# Side-chain recognition between a minibinder and an HD domain-containing protein

The target is a bacterial HD domain-containing protein, or possibly one domain of it.

Target sequence: MVIKPIHQKIFEKAKPFLRTRKNLIHTRVALRFALKLLQHETSDEEVVIPAILLHDVGWNAVPKNLHLTAFGPNPSNPELTRVHEVEGAKITKHILEAVHYPPKKVEEICRIIRGHDSRKRPISFNDRIVKDADKLWRYSRKGVAIETDRFNISRQEFLTYLEGKIDQWFLTATAKKMARQEISERNNPLP

Starting minibinder: MTLQEELMEEQAEEKAARIIRERRPPGQPSAGQRRAFEEKREELGRLYLRDPEAFEREIEAYIRS

A model of the two together, with the target as the first chain:
């Protein structure tokens, strides 16, 4: 598992737009799952890794007090999801062009980000991986802790919700297996 | 710290939790034991990067406690 210098450079440019500790944690956890998926699924890491690193930069265009109203189990402002996707694609284009990333990959990465939450059908094998990794983060130890705190939902209620979404949410067999493994680990308390 | 190093630390923390869970006797860990592990978690991640042999010794010592 090796992060290329160009991808580290992209992440450094993304950081100012991610701003919060929780957005950085989300990005790193989603990347961990994406790297695992890349080992088992047909995809291009040169598209997937930048897409994961950049997918949430568009929240910079949404006031912080409104972020949690846009997503979660019962969002009150779901239209703000579209705002972060559109603004995220614009920021992504700027960052990737600044590092001279290949134009065809820039185009696909921007398309992936512009619909990473709102578009349910993937546009490519790469988009399948990005969508799956972005949802898998919720199943992690840190994801469960952050999401239950954010939305004031009990841990058990949230784990039941997550388990019920596995077959609906995940596009790859690898991601479904990984999600089930995460649930199993969440149900076994830490030492 | 680089993204690579952060990912390796996170994976080491998860590995430590899995090893402890697998090797500890059956039963629920106490609240005190869980707090002790959470206090060690970052240290274990850093240790894995710098001294994998010390990482294994710390895991074994924690299991025996």

The target's site combines a hydrophobic patch (Ile3, Phe11, Leu31, Leu53), charged helical surfaces (Arg28, Arg32, Arg141, Lys142, Glu185) and a C-terminal tail (Asn188 to Pro191). The binder meets it with two helices and their connecting loop.

All structures and binding effects described here are computed, not measured. Each step compares one mutation with the reference, the best design so far.

## 1. R18P

R18P, in the binder's first helix, is predicted to impair binding severely. Arg18 forms a salt bridge with target Glu185, whereas the proline variant cannot be placed reliably on the target. Proline removes the charge and probably also distorts the helix.

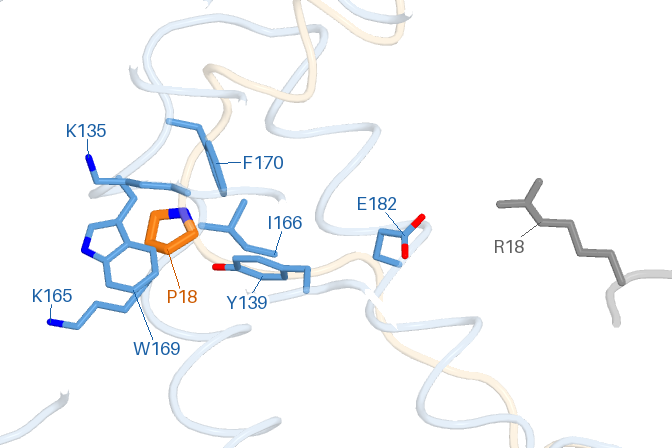
R18P overlaid on the reference pose, with the old side chain gray, the new one orange and target residues, including Tyr139, Trp169 and Glu182, blue. Each close-up shows one of several predicted models, with close polar atoms joined by dashes; the text counts only contacts that most of the models share.

## 2. Q28D

The loop mutation Q28D leaves predicted binding about the same and is not kept. Binder Gln28 rests against target Pro189, which aspartate only grazes. Elsewhere, binder Glu13 gains a salt bridge to target Lys142.

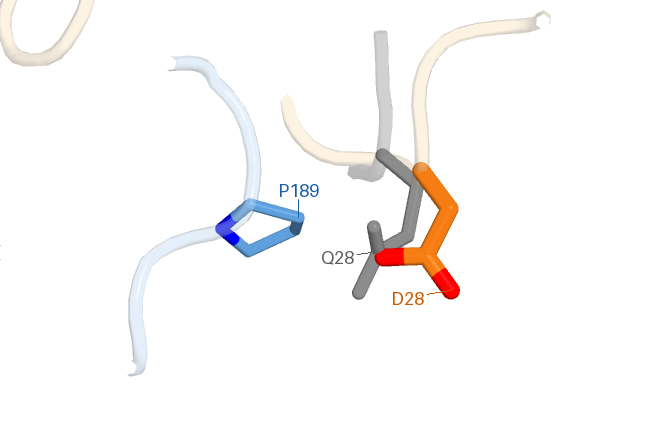
Q28D with target Pro189.

## 3. T2Y

Near the binder's N-terminus, T2Y has little predicted effect on binding, so threonine stays. Tyrosine lies against target Gln8, which Thr2 scarcely reaches, but this added contact appears to count for little.

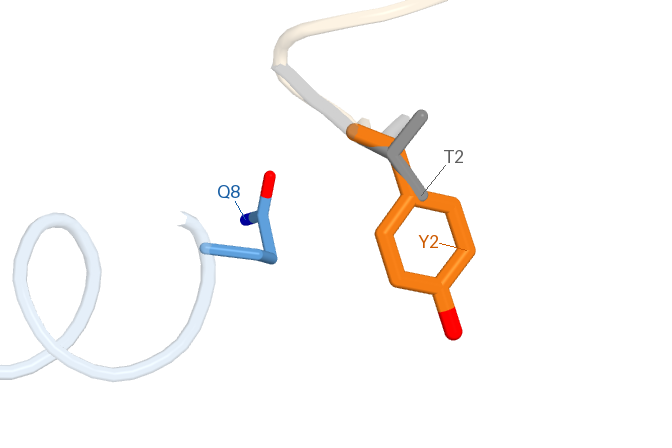
T2Y with target Gln8.

## 4. L7P

L7P, in the first helix, is predicted to impair binding greatly. Binder Leu7 nestles among target Ile3, Leu31 and Arg32; with proline, no dependable bound arrangement emerges. Lost hydrophobic contact and a disrupted helix are both plausible causes.

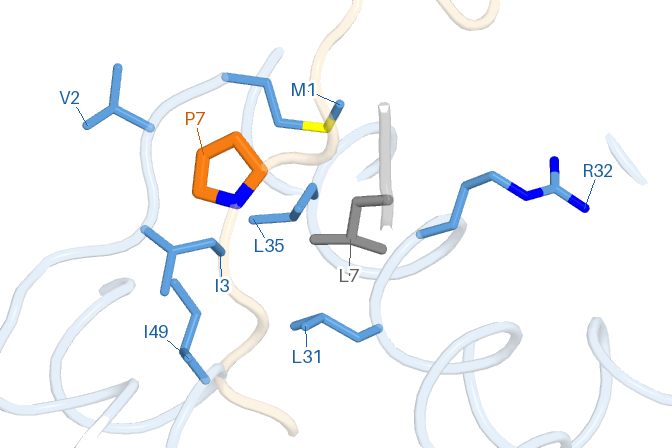
L7P overlaid on the reference pose, with target residues including Ile3, Leu31 and Arg32.

## 5. L3H

A large impairment of binding is predicted for L3H. Binder Leu3, at the start of the first helix, sits against target Phe11, Leu31 and Leu53, and its backbone hydrogen-bonds to target Gln8. The variant's placement is uncertain, suggesting that histidine is too polar for this patch.

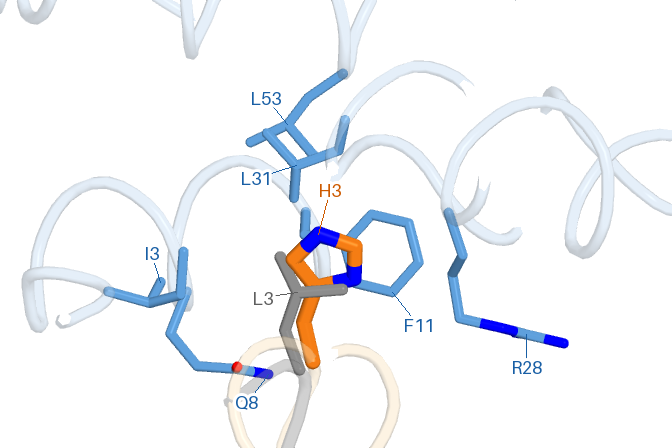
L3H overlaid on the reference pose, with target residues including Phe11, Leu31 and Leu53.

## 6. Q28A

With Q28A, predicted binding is essentially unchanged, and the reference stands. Alanine gives up the contact between binder Gln28 and target Pro189 and finds no lasting replacement. Together with Q28D, this suggests that the contact is dispensable.

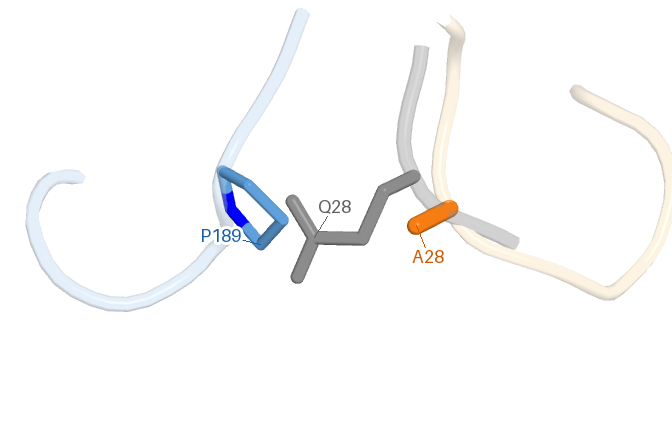
Q28A with target Pro189.

## 7. L7E

L7E is predicted to impair binding sharply. Binder Leu7 touches target Ile3, Leu31 and Arg32, but the glutamate variant has no well-defined binding mode. Since glutamate, unlike proline, suits a helix, the common problem is probably the loss of a hydrophobic side chain.

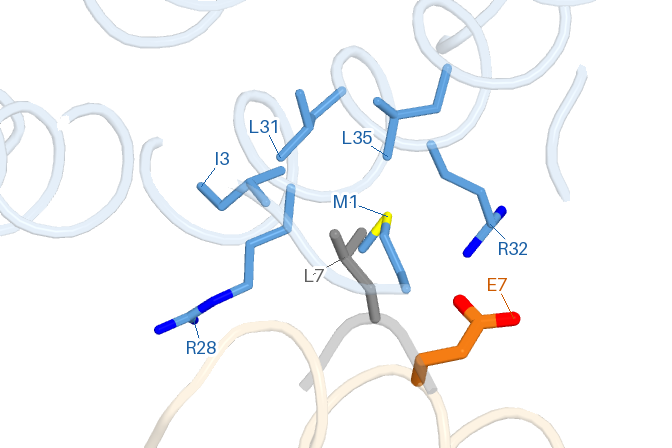
L7E with target residues including Ile3, Leu31 and Arg32.

## 8. L3F

L3F is roughly neutral for predicted binding and is not adopted. Phenylalanine keeps leucine's contacts with target Phe11, Leu31 and Leu53 and adds Ile3 and Arg28. However, the hydrogen bond to target Gln8 goes, and binder Gln4 and Leu7 lose their packing against target Ile3. Set beside L3H, this suggests that hydrophobicity matters more here than exact shape.

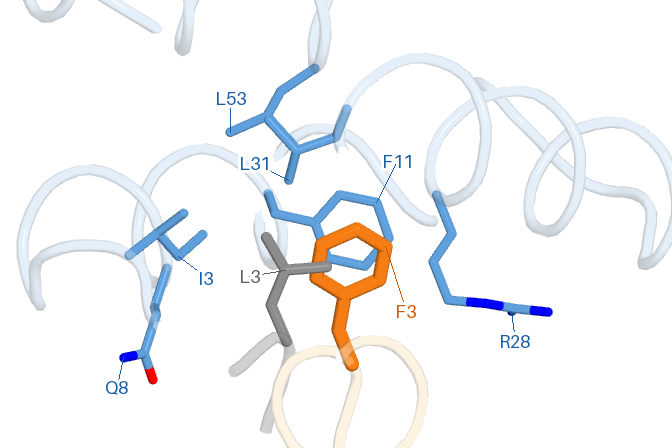
L3F with target residues including Ile3, Phe11, Leu31 and Leu53.

## 9. F37Y

F37Y, in the second helix, is predicted to improve binding and enters the reference. Binder Phe37 contacts target Pro191, while tyrosine reaches Leu190 as well. The binder shifts, so that its Arg21 pairs with target Glu185, its Pro26 meets target Pro189, and its Glu14 no longer lies near the like-charged Glu185. Binder Glu10 loses its salt bridge to target Lys142. The benefit may reflect this repositioning as much as the added hydroxyl itself.

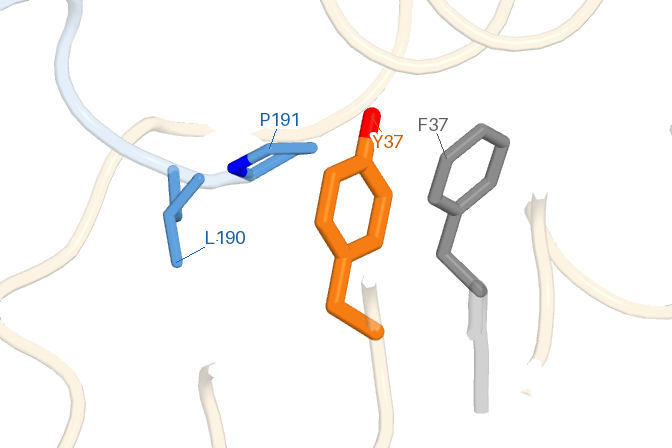
F37Y with target Leu190 and Pro191.

## 10. P25K

In the connecting loop, P25K is predicted to impair binding. Both proline and lysine merely brush target Leu190 and Pro191, so the contacts do not explain the result. Proline's rigidity may help hold the loop in shape.

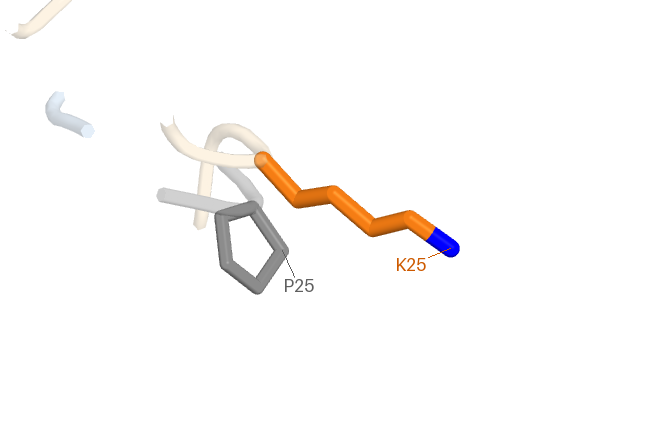
P25K, with no target residue near enough to be drawn.

## 11. T2V

Impaired binding is predicted for T2V. Valine, like threonine, hardly contacts target Gln8. Farther away, packing around the target's tail rearranges, and binder Arg21 loses its salt bridge to target Glu185. The local contacts offer no explanation, and tyrosine's tolerance here argues against a strict need for threonine.

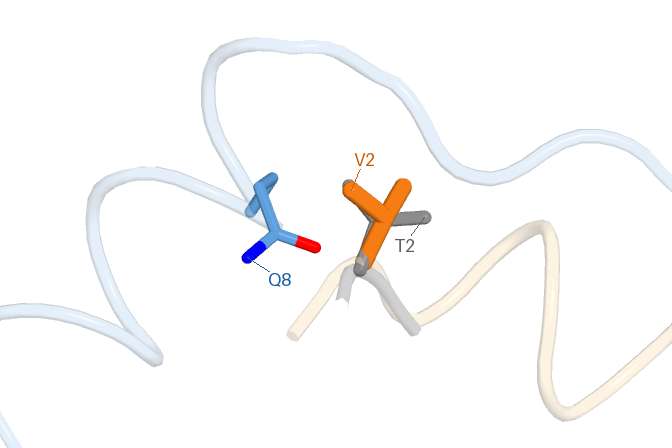
T2V with target Gln8.

## 12. A17H

A17H, in the first helix, is predicted to improve binding and is carried forward with F37Y. Binder Ala17 has no persistent partner, whereas histidine hydrogen-bonds to target Glu185. The longer, polar side chain probably helps by reaching surface that alanine cannot.

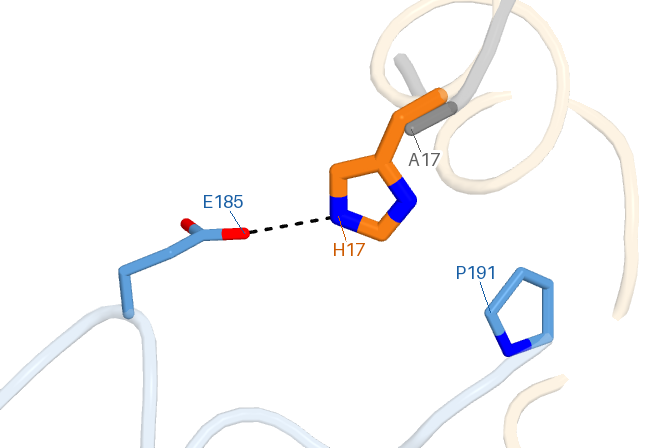
A17H with target Glu185 and Pro191.

## 13. I20V

I20V, late in the first helix, is predicted to impair binding severely. Both side chains touch target Pro191, but binder Pro26 loses contact with target Pro189, and the backbone hydrogen bond between binder Gly27 and target Leu190 disappears. Isoleucine's extra carbon may keep tail and loop aligned, and new salt bridges elsewhere apparently do not compensate.

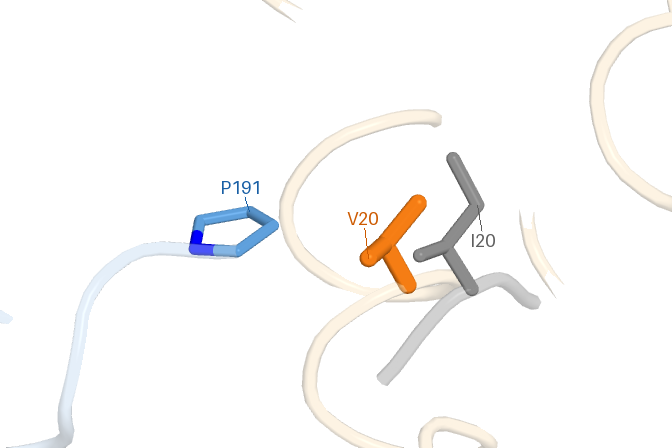
I20V with target Pro191.

## 14. R41L

Improved binding is predicted for R41L, in the second helix, and it joins the reference. Binder Arg41 lies against target Arg141, bringing positive charges together. Leucine keeps the contact without the charge, which probably relieves repulsion. Elsewhere, binder Glu6 and Leu7 gain contact with target Phe11 and Leu31 respectively, while binder Tyr37 lets go of target Leu190.

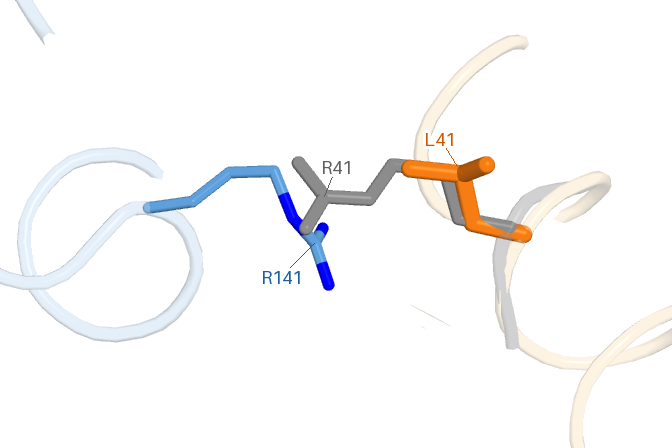
R41L with target Arg141, the previous binder overlaid on the new pose.

## 15. E10R

E10R, in the first helix, is predicted to impair binding greatly. Binder Glu10 fits against target Arg28, Val29 and Arg32, forming a salt bridge with the last. Arginine retains only nonionic contact with Arg32, and its positive charge is likely unwelcome on this basic surface.

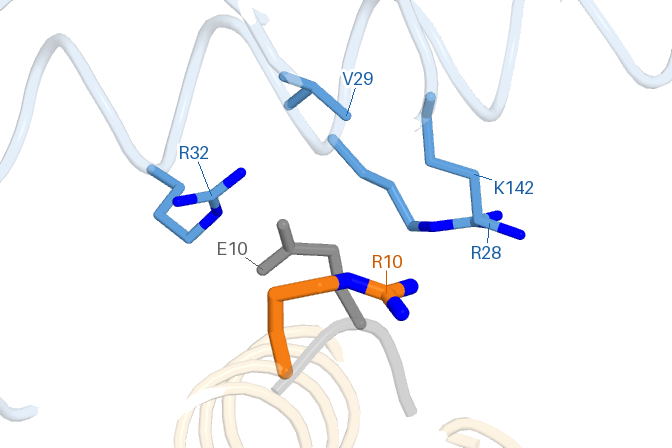
E10R with target Arg28, Val29, Arg32 and Lys142.

## 16. L41E

L41E is predicted to impair binding, so leucine stays. Glutamate trades leucine's packing for a salt bridge with target Arg141, but the binder shifts. Although other contacts form, its Met1, Glu6 and Glu9 lose interactions with target Lys15, Phe11 and Arg28 respectively. Both charged residues tried here rank below leucine, suggesting that nonpolar contact suits this position better than charge pairing.

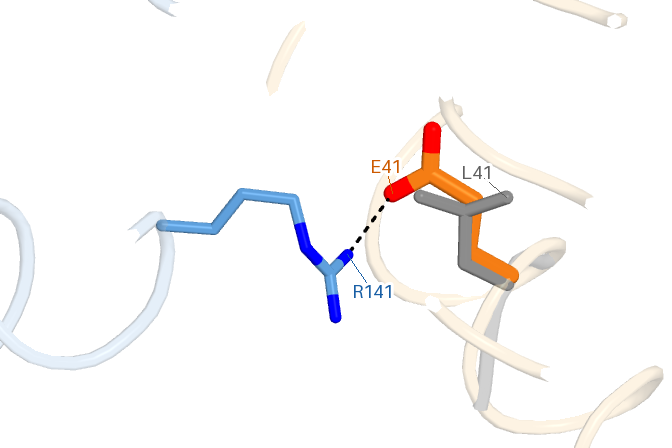
L41E with target Arg141, the previous binder overlaid on the new pose.

## What the target asks of a binder

The best design of the series is A17H/F37Y/R41L. It is predicted to bind far better than the start, and its interface is modelled with confidence.

Final sequence: MTLQEELMEEQAEEKAHRIIRERRPPGQPSAGQRRAYEEKLEELGRLYLRDPEAFEREIEAYIRS

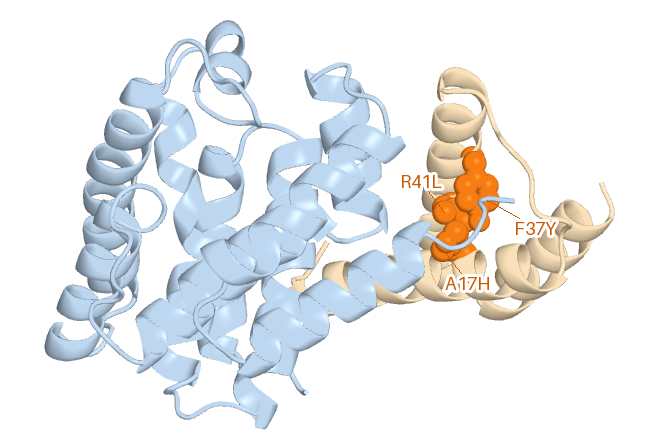
The final complex, with the target pale blue, the binder pale orange and the A17H/F37Y/R41L side chains as orange spheres.

At the target's hydrophobic patch, the predictions favor leucine or phenylalanine at binder position 3 and leucine at 7. Across the basic surface they favor acidic binder residues, notably Glu10 opposite target Arg32, although position 41 does best with leucine against target Arg141. Histidine is preferred to alanine at binder position 17, where it first hydrogen-bonds to target Glu185 and, in the final model, rests against Arg141.

Around the target's tail, the predictions favor binder Ile20 and Tyr37 against Pro191, with binder Pro25 retained in the loop; position 28 is permissive. They disfavor proline at helical positions 7 and 18, polar replacements at 3 and 7, positive charge at 10, either charge at 41, and valine at 2 or 20.